The target is the CRISPR system Cms protein Csm2, from Negativicutes.

Target sequence: MENIVDKAELAIKSIGKPDKNNPNKLYIKLKTNQIRKILTAVNILKNKVDIYKIAKSKEKKLDEELQLDEELQMEIEFLRVNMSYQAGRDNLVREFIEKADLLNMVKDINGDIKAFEKFCKYVEALVAFHKFYGGQDK

Starting nanobody, numbered sequentially along its chain: QVQLQESGGGLVEAGGSLRLSCLGSGLTLSLYLVGWFRQAPGKEREFVASIVGSSGSTNYADSVKGRFTISRDNAKNTVYLQMSSLKPEDTAVYYCAGMRGLGTDVWGQGTQVTVSS

Here is the predicted structure of the unmutated complex.
């Protein structure tokens, strides 16, 4: 399964259970606020990376593959610390992080901007599928 | 090199059983999310079942729940798919895949399962 969006859909389905009254819906105990904490942290970093890319494109030819600086790499790596902390406090978050393989995905970014952008799309897809399948009002 | 090798496919009558095996070489399956996928002629590849190699937590497609069981033996670096109550609709090439992080998925060559009516 090479499509990152399909991987996100599978991950969300894996943490849900069939709805007793509607087999086309899932019951997902993971709450919207729990998954959105991760998206918020990722979006803050996405904005920083977007600014970094713009600054570097003005300074330099685009023939070279651009890498994140050490500061941004550390900020992105700190997502693993934050995720591990939340997983330690809540078994629903632990299951989600494990089933979505989030710690390994962050580890694999390793300063690669394309990898980071792929990860951002993955997290956005996870949030979208959580809402789509879970049917949560709030 | 990194390889997954499926085995155990074959021809079986409806209602029968098969056990597929996925052997890892050059990768440690306990570090992977290992999945079984299948592709029938003219159809898109579809998810069948998965297992988190480290925890053993499983997931199944609705079409196979109650009939198929995924399991692992980390000491043998092998993941299994026990298929029971097979139907003609289960006829497909079955692929094992190892998935981890943002890395490229590792795929086996596939094993044919044919269920006759």
């Amino acid at each position: 399964m090479e499509n990152i969006v399909d991987k996100a859909e599978l991950a969300i389905k894996s943490i849900g259970k069939p709805d007793k009254n509607n087999p086309n819906k899932l019951y997902i105990k993971l709450k919207t606020n729990q998954i959105r904490k991760i998206l918020t942290a990722v979006n803050i970093l996405k904005n920083k990376v977007d600014i970094y890319k713009i600054a570097k494109s003005k300074e330099k030819k685009l023939d070279e593959e651009l890498q994140l600086d050490e500061e941004l790499q550390m900020e992105i790596e700190f997502l693993r610390v934050n995720m591990s902390y939340q997983a330690g406090r809540d078994n629903l978050v632990r299951e989600f992080i494990e089933k979505a393989d989030l710690l390994n995905m962050v580890k694999d970014i390793n300063g690669d901007i394309k990898a980071f952008e792929k990860f951002c799309k993955y997290v956005e897809a996870l949030v979208a599928f959580h809402k789509f399948y879970g049917g949560q009002d709030k | 090199q990194v390889q997954l090798q499926e085995s155990g496919g074959g021809l079986v009558e409806a209602g029968g059983s098969l056990r597929l095996s996925c052997l890892g070489s050059g990768l440690t399956l306990s570090l992977y999310l290992v999945g079984w996928f299948r592709q029938a002629p003219g159809k898109e590849r579809e998810f069948v079942a998965s297992i988190v190699g480290s925890s053993g937590s499983t997931n199944y497609a609705d079409s196979v729940k109650g009939r198929f069981t995924i399991s692992r033996d980390n000491a043998k670096n092998t993941v299994y798919l026990q298929m029971s109550s097979l139907k003609p609709e289960d006829t497909a090439v079955y692929y094992c895949a190892g998935m981890r992080g943002l890395g490229t998925d590792v795929w086996g060559q596939g094993t044919q399962v044919t269920v006759s009516s």

Every structure and change in binding here is computed, not measured.

What does D105G, in CDR3, do to affinity for the target?

Result: Predicted affinity falls sharply from that of the starting design, our first reference. The binder's Asp105 forms a salt bridge with the target's Lys7 and a hydrogen bond to the Met1 backbone. Glycine yields no reliable pose, suggesting that these contacts outweigh any repulsion from the target's nearby Glu2.

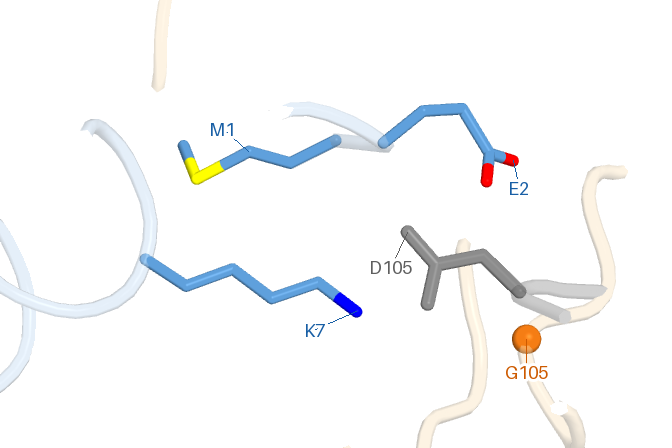
D105G overlaid on the reference pose near Met1, Glu2 and Lys7, with the old side chain gray, the new one orange and target residues blue. These views use one predicted model apiece and draw its polar contacts as dashes; the description keeps to bonds found in a majority of the models.

Is a variant with S55K, T58D and G101Q worth ordering?

Result: No, modelled binding is far worse, with no dependable pose. In CDR2, Ser55 hydrogen-bonds to the target's Glu98 and Thr58 grazes its Lys99, while the backbone of CDR3's Gly101 bonds to the target's Asp101. The new charges look complementary, but the blame cannot be divided among the replacements.

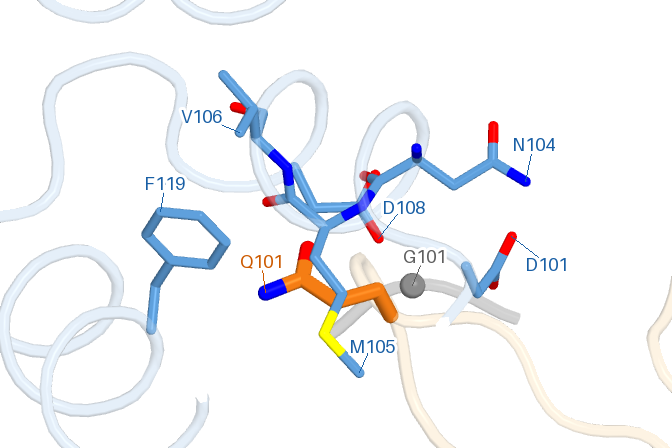
G101Q overlaid on the reference pose near the target's Asp101, Asn104 and Met105.

Which binds more tightly, the reference or a variant with V52I, N59D and T104L?

Result: The reference, by a wide predicted margin. Its CDR2 residues Val52 and Asn59 rest against the target's Lys99 and Ser14 respectively, and CDR3's Thr104 brushes Glu2. The variant adds bulk and a negative charge, but without a trustworthy pose the cause stays open.

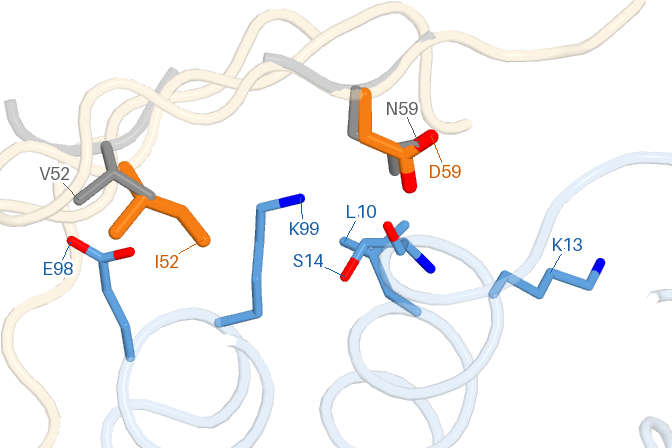
N59D and V52I overlaid on the reference pose near the target's Ser14 and Lys99.

How do S57W, N59S and G103V together affect affinity?

Result: They raise predicted affinity, and this variant becomes the reference. In CDR2, Ser57 only hydrogen-bonded to the target's Lys99, whereas Trp57 lies against Arg94, Glu95, Glu98 and Lys99 and bonds to Glu98. A broad ring plausibly suits the hydrocarbon stems of these charged residues.

The binder's Ser59 keeps the Ser14 contact and adds hydrogen bonds to that residue's backbone and to Lys99. In CDR3, Val103 loses glycine's backbone bond to the target's Asp108. The contacts point toward CDR2, though no single replacement can claim the gain.

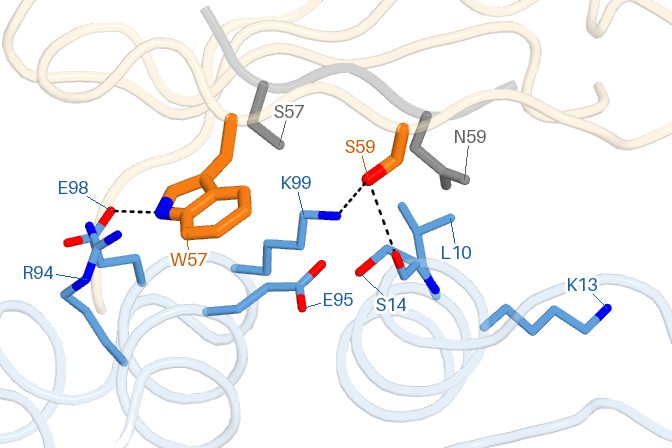
S57W and N59S beside the target's Ser14, Arg94, Glu95, Glu98 and Lys99.

Would a variant with W57S, V103F and T104G bind better or worse?

Result: Much worse, by prediction. Ser57 only skims the target's Glu98 and Lys99, and the binder's Val52 loses its hold on Lys99. Gly104 makes no lasting contact, while Phe103 settles against the target's Asp108 and Ala115, and CDR3 gains backbone bonds to Lys7 and Lys118. These gains may be too little to offset losing tryptophan, although its effect is not isolated.

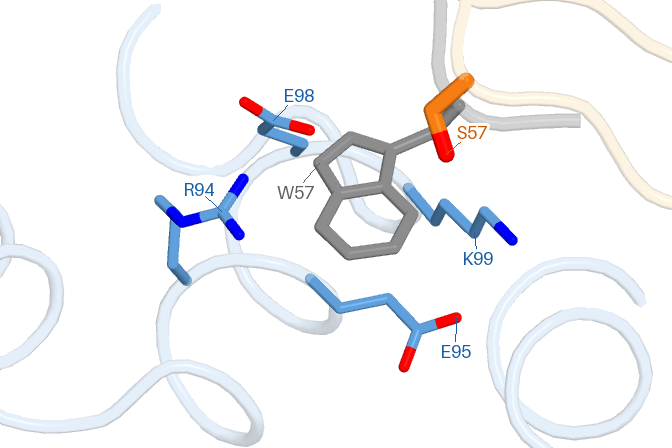
W57S beside the target's Arg94, Glu95, Glu98 and Lys99.

Compare the L102F variant with the reference: which binds more tightly?

Result: The reference is predicted to be far tighter. CDR3's Leu102 nestles among the target's Met105, Asp108, Ala115 and Lys118. Phenylalanine keeps the backbone bond to Asp108 and reaches Ile4 and Phe119, but stops packing against Asp108 and Ala115.

Elsewhere, the binder's Arg100 gains a salt bridge to Asp108, while its Asp105 and Trp107 lose packing against Glu2 and Met1. The larger ring may be shifting the loop out of its preferred fit.

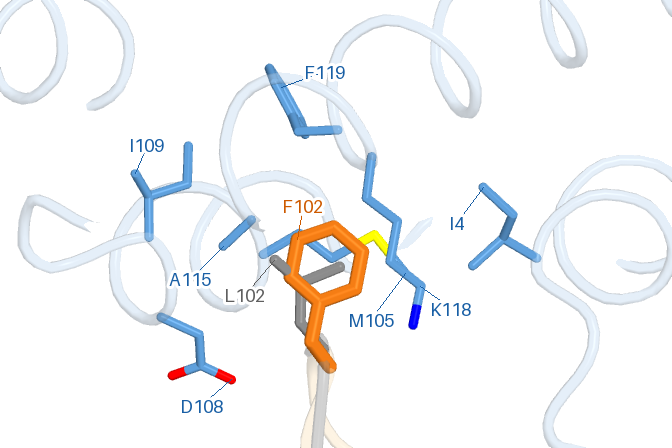
L102F among the target's Ile4, Met105, Asp108, Ala115, Lys118 and Phe119.

What do L31Q, W57R and R100Y do to affinity?

Result: They lower it greatly in the model, leaving no credible pose. CDR1's Leu31 grazes the target's Asn104, and CDR3's Arg100 leans on it. Arginine at binder position 57 could pair with Glu95 or Glu98, but it gives up the broad ring and sits near Arg94 and Lys99. Any of the replacements could be responsible.

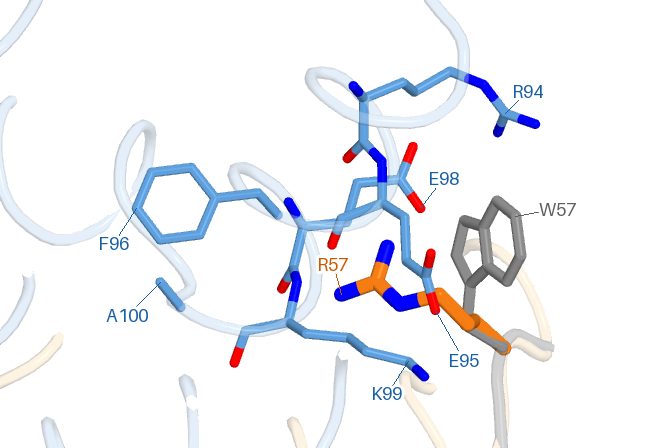
W57R overlaid on the reference pose near the target's Arg94, Glu95, Glu98 and Lys99.

Is the L33I variant worth ordering?

Result: Yes, predicted binding improves, and it becomes the reference. In CDR1, Leu33 hardly reaches the target's Lys99, whereas Ile33 packs against both Lys99 and Asp101. The two side chains are the same size, so branching closer to the backbone probably puts the nonpolar surface where the target can use it.

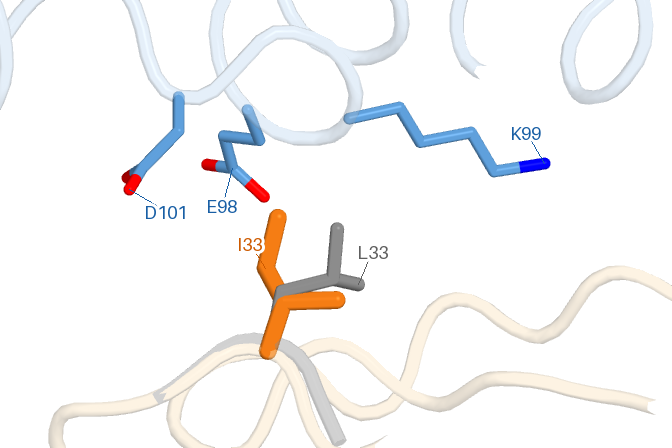
L33I beside the target's Glu98, Lys99 and Asp101.

Which binds more tightly, a variant with I33V, S55A and S59E or the reference?

Result: The reference, by far, in the prediction. Valine shortens the side chain lying against the target's Lys99 and Asp101, alanine removes the hydroxyl bonded to Glu98, and glutamate replaces a small Lys99 partner with a long, charged one. With no convincing pose, these possible costs cannot be separated.

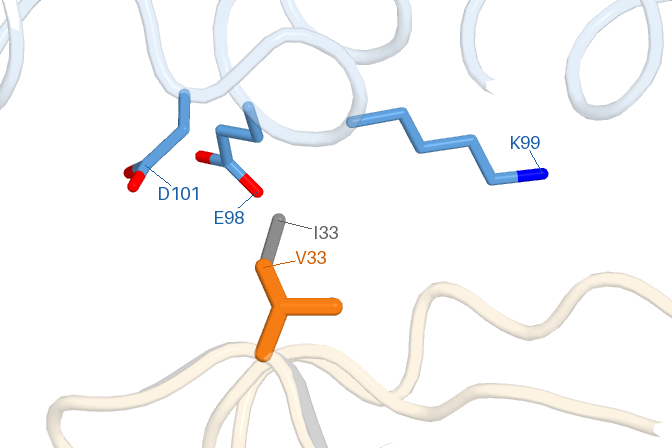
I33V overlaid on the reference pose near the target's Glu98, Lys99 and Asp101.

How does I33D affect affinity?

Result: Computed affinity drops steeply, and no reliable pose emerges. Aspartate might pair with the target's Lys99, but it removes isoleucine's nonpolar packing and brings a negative charge close to Asp101. This spot appears to reward shape over charge.

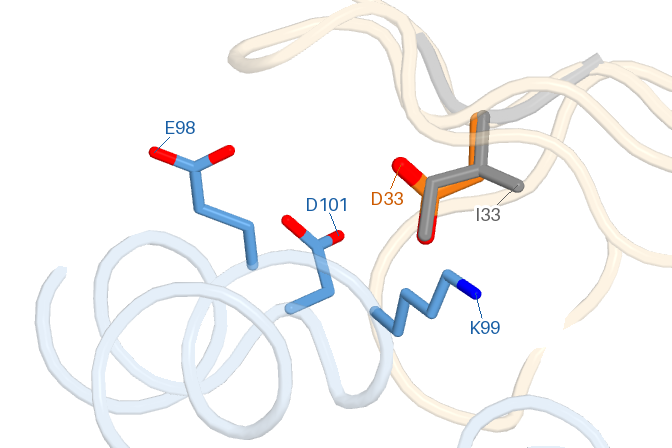
I33D overlaid on the reference pose near the target's Glu98, Lys99 and Asp101.

Would the M99S variant bind better or worse?

Result: Far worse in the model, with the pose left uncertain. CDR3's Met99 makes only glancing contact with the target's Asp101, so the contacts do not explain the loss. Methionine may instead support the shape of the loop.

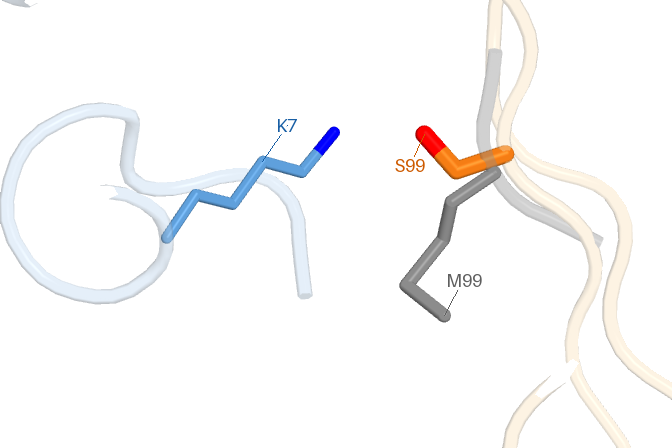
M99S overlaid on the reference pose near the target's Lys7.

How does a variant with S59Y, G101K and D105W compare with the reference?

Result: The reference is expected to bind much more tightly, and the variant has no dependable pose. Tyrosine may crowd the space by the target's Ser14 and Lys99, and lysine adds bulk where glycine's backbone meets Asp101. Tryptophan cannot keep the salt bridge to Lys7, echoing D105G, though it is not tested alone.

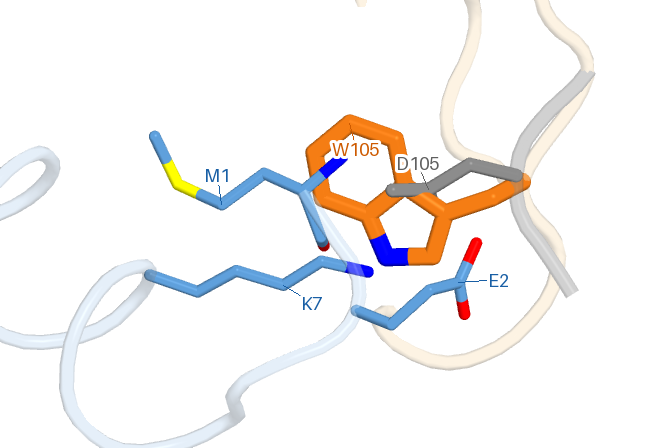
D105W overlaid on the reference pose near the target's Met1, Glu2 and Lys7.

What do I33D, G101Y and D105F do to affinity?

Result: Predicted affinity falls heavily, with no trustworthy pose. I33D does that much by itself, so the aromatic replacements are hard to judge. Tyrosine puts a ring near the target's Asp101, and phenylalanine removes the charge that pairs with Lys7.

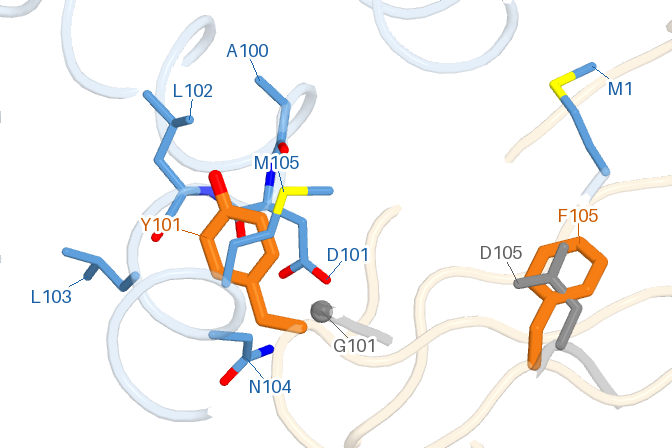
G101Y and D105F overlaid on the reference pose near the target's Met1, Asp101 and Asn104.

Is a variant with M99F, R100S and L102F worth ordering?

Result: No, computed binding is much worse and the pose is unresolved. Serine removes the binder's positive charge near the target's Lys107, but also the long side chain resting on Asn104. L102F is already costly alone, so the effects of R100S and of a ring in place of Met99 remain unclear.

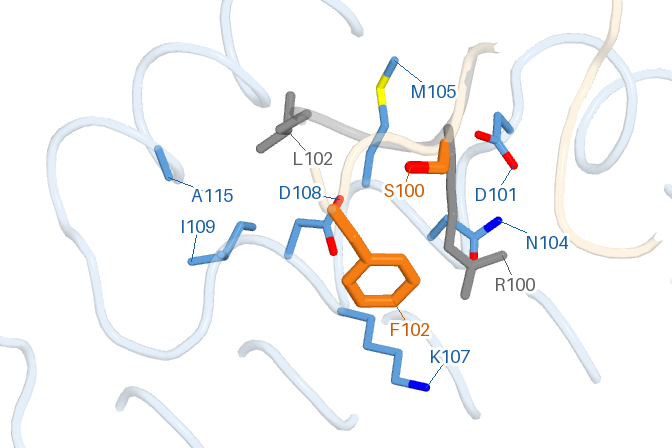
L102F and R100S overlaid on the reference pose near the target's Asn104, Met105, Lys107 and Asp108.

Which binds more tightly, the L102N variant or the reference?

Result: The reference, with a clear predicted lead, though the loss is smaller than for L102F. Asn102 keeps the backbone bond to the target's Asp108 and still contacts Met105 and Asp108, but loses Ala115 and Lys118. A polar amide probably fills this partly nonpolar site less well than leucine.

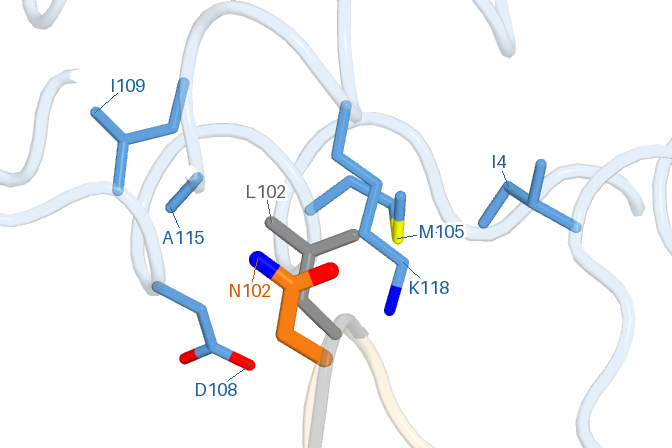
L102N among the target's Met105, Asp108, Ala115 and Lys118.

The best design overall carries L33I, S57W, N59S and G103V. It is predicted to bind far better than the starting nanobody, with a confidently modelled interface.

Final sequence: QVQLQESGGGLVEAGGSLRLSCLGSGLTLSLYIVGWFRQAPGKEREFVASIVGSSGWTSYADSVKGRFTISRDNAKNTVYLQMSSLKPEDTAVYYCAGMRGLVTDVWGQGTQVTVSS

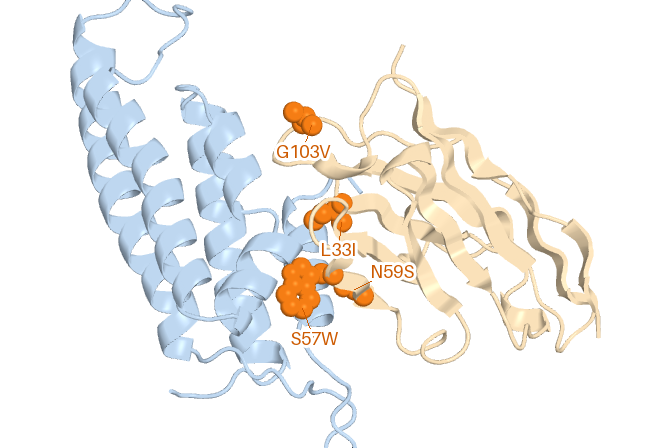
The final complex, with the target pale blue, the binder pale orange and the changed side chains as orange spheres.

The predictions favor a binder that closely surrounds the target's Glu98 and Lys99. Isoleucine at binder position 33 has direct support, with Val52 also packing against Lys99. A broad aromatic at 57 and small hydrogen-bonding residues at 55 and 59 fit too, though that evidence comes from combined replacements.

In CDR3, they favor leucine at 102 for the site between the target's Met105 and Ala115, aspartate at 105 for Lys7 and the N-terminus, and methionine at 99 despite its slight contact. The binder's Gly101 supplies a backbone bond to Asp101, and its framework residues Phe37 and Phe47 cover Met1 and Leu10.

The changes to avoid, by these predictions, are aspartate at binder position 33, serine at 99, a larger ring or polar amide at 102, and loss of the carboxylate at 105. Bulk at 101 also looks risky, although it is never tried alone.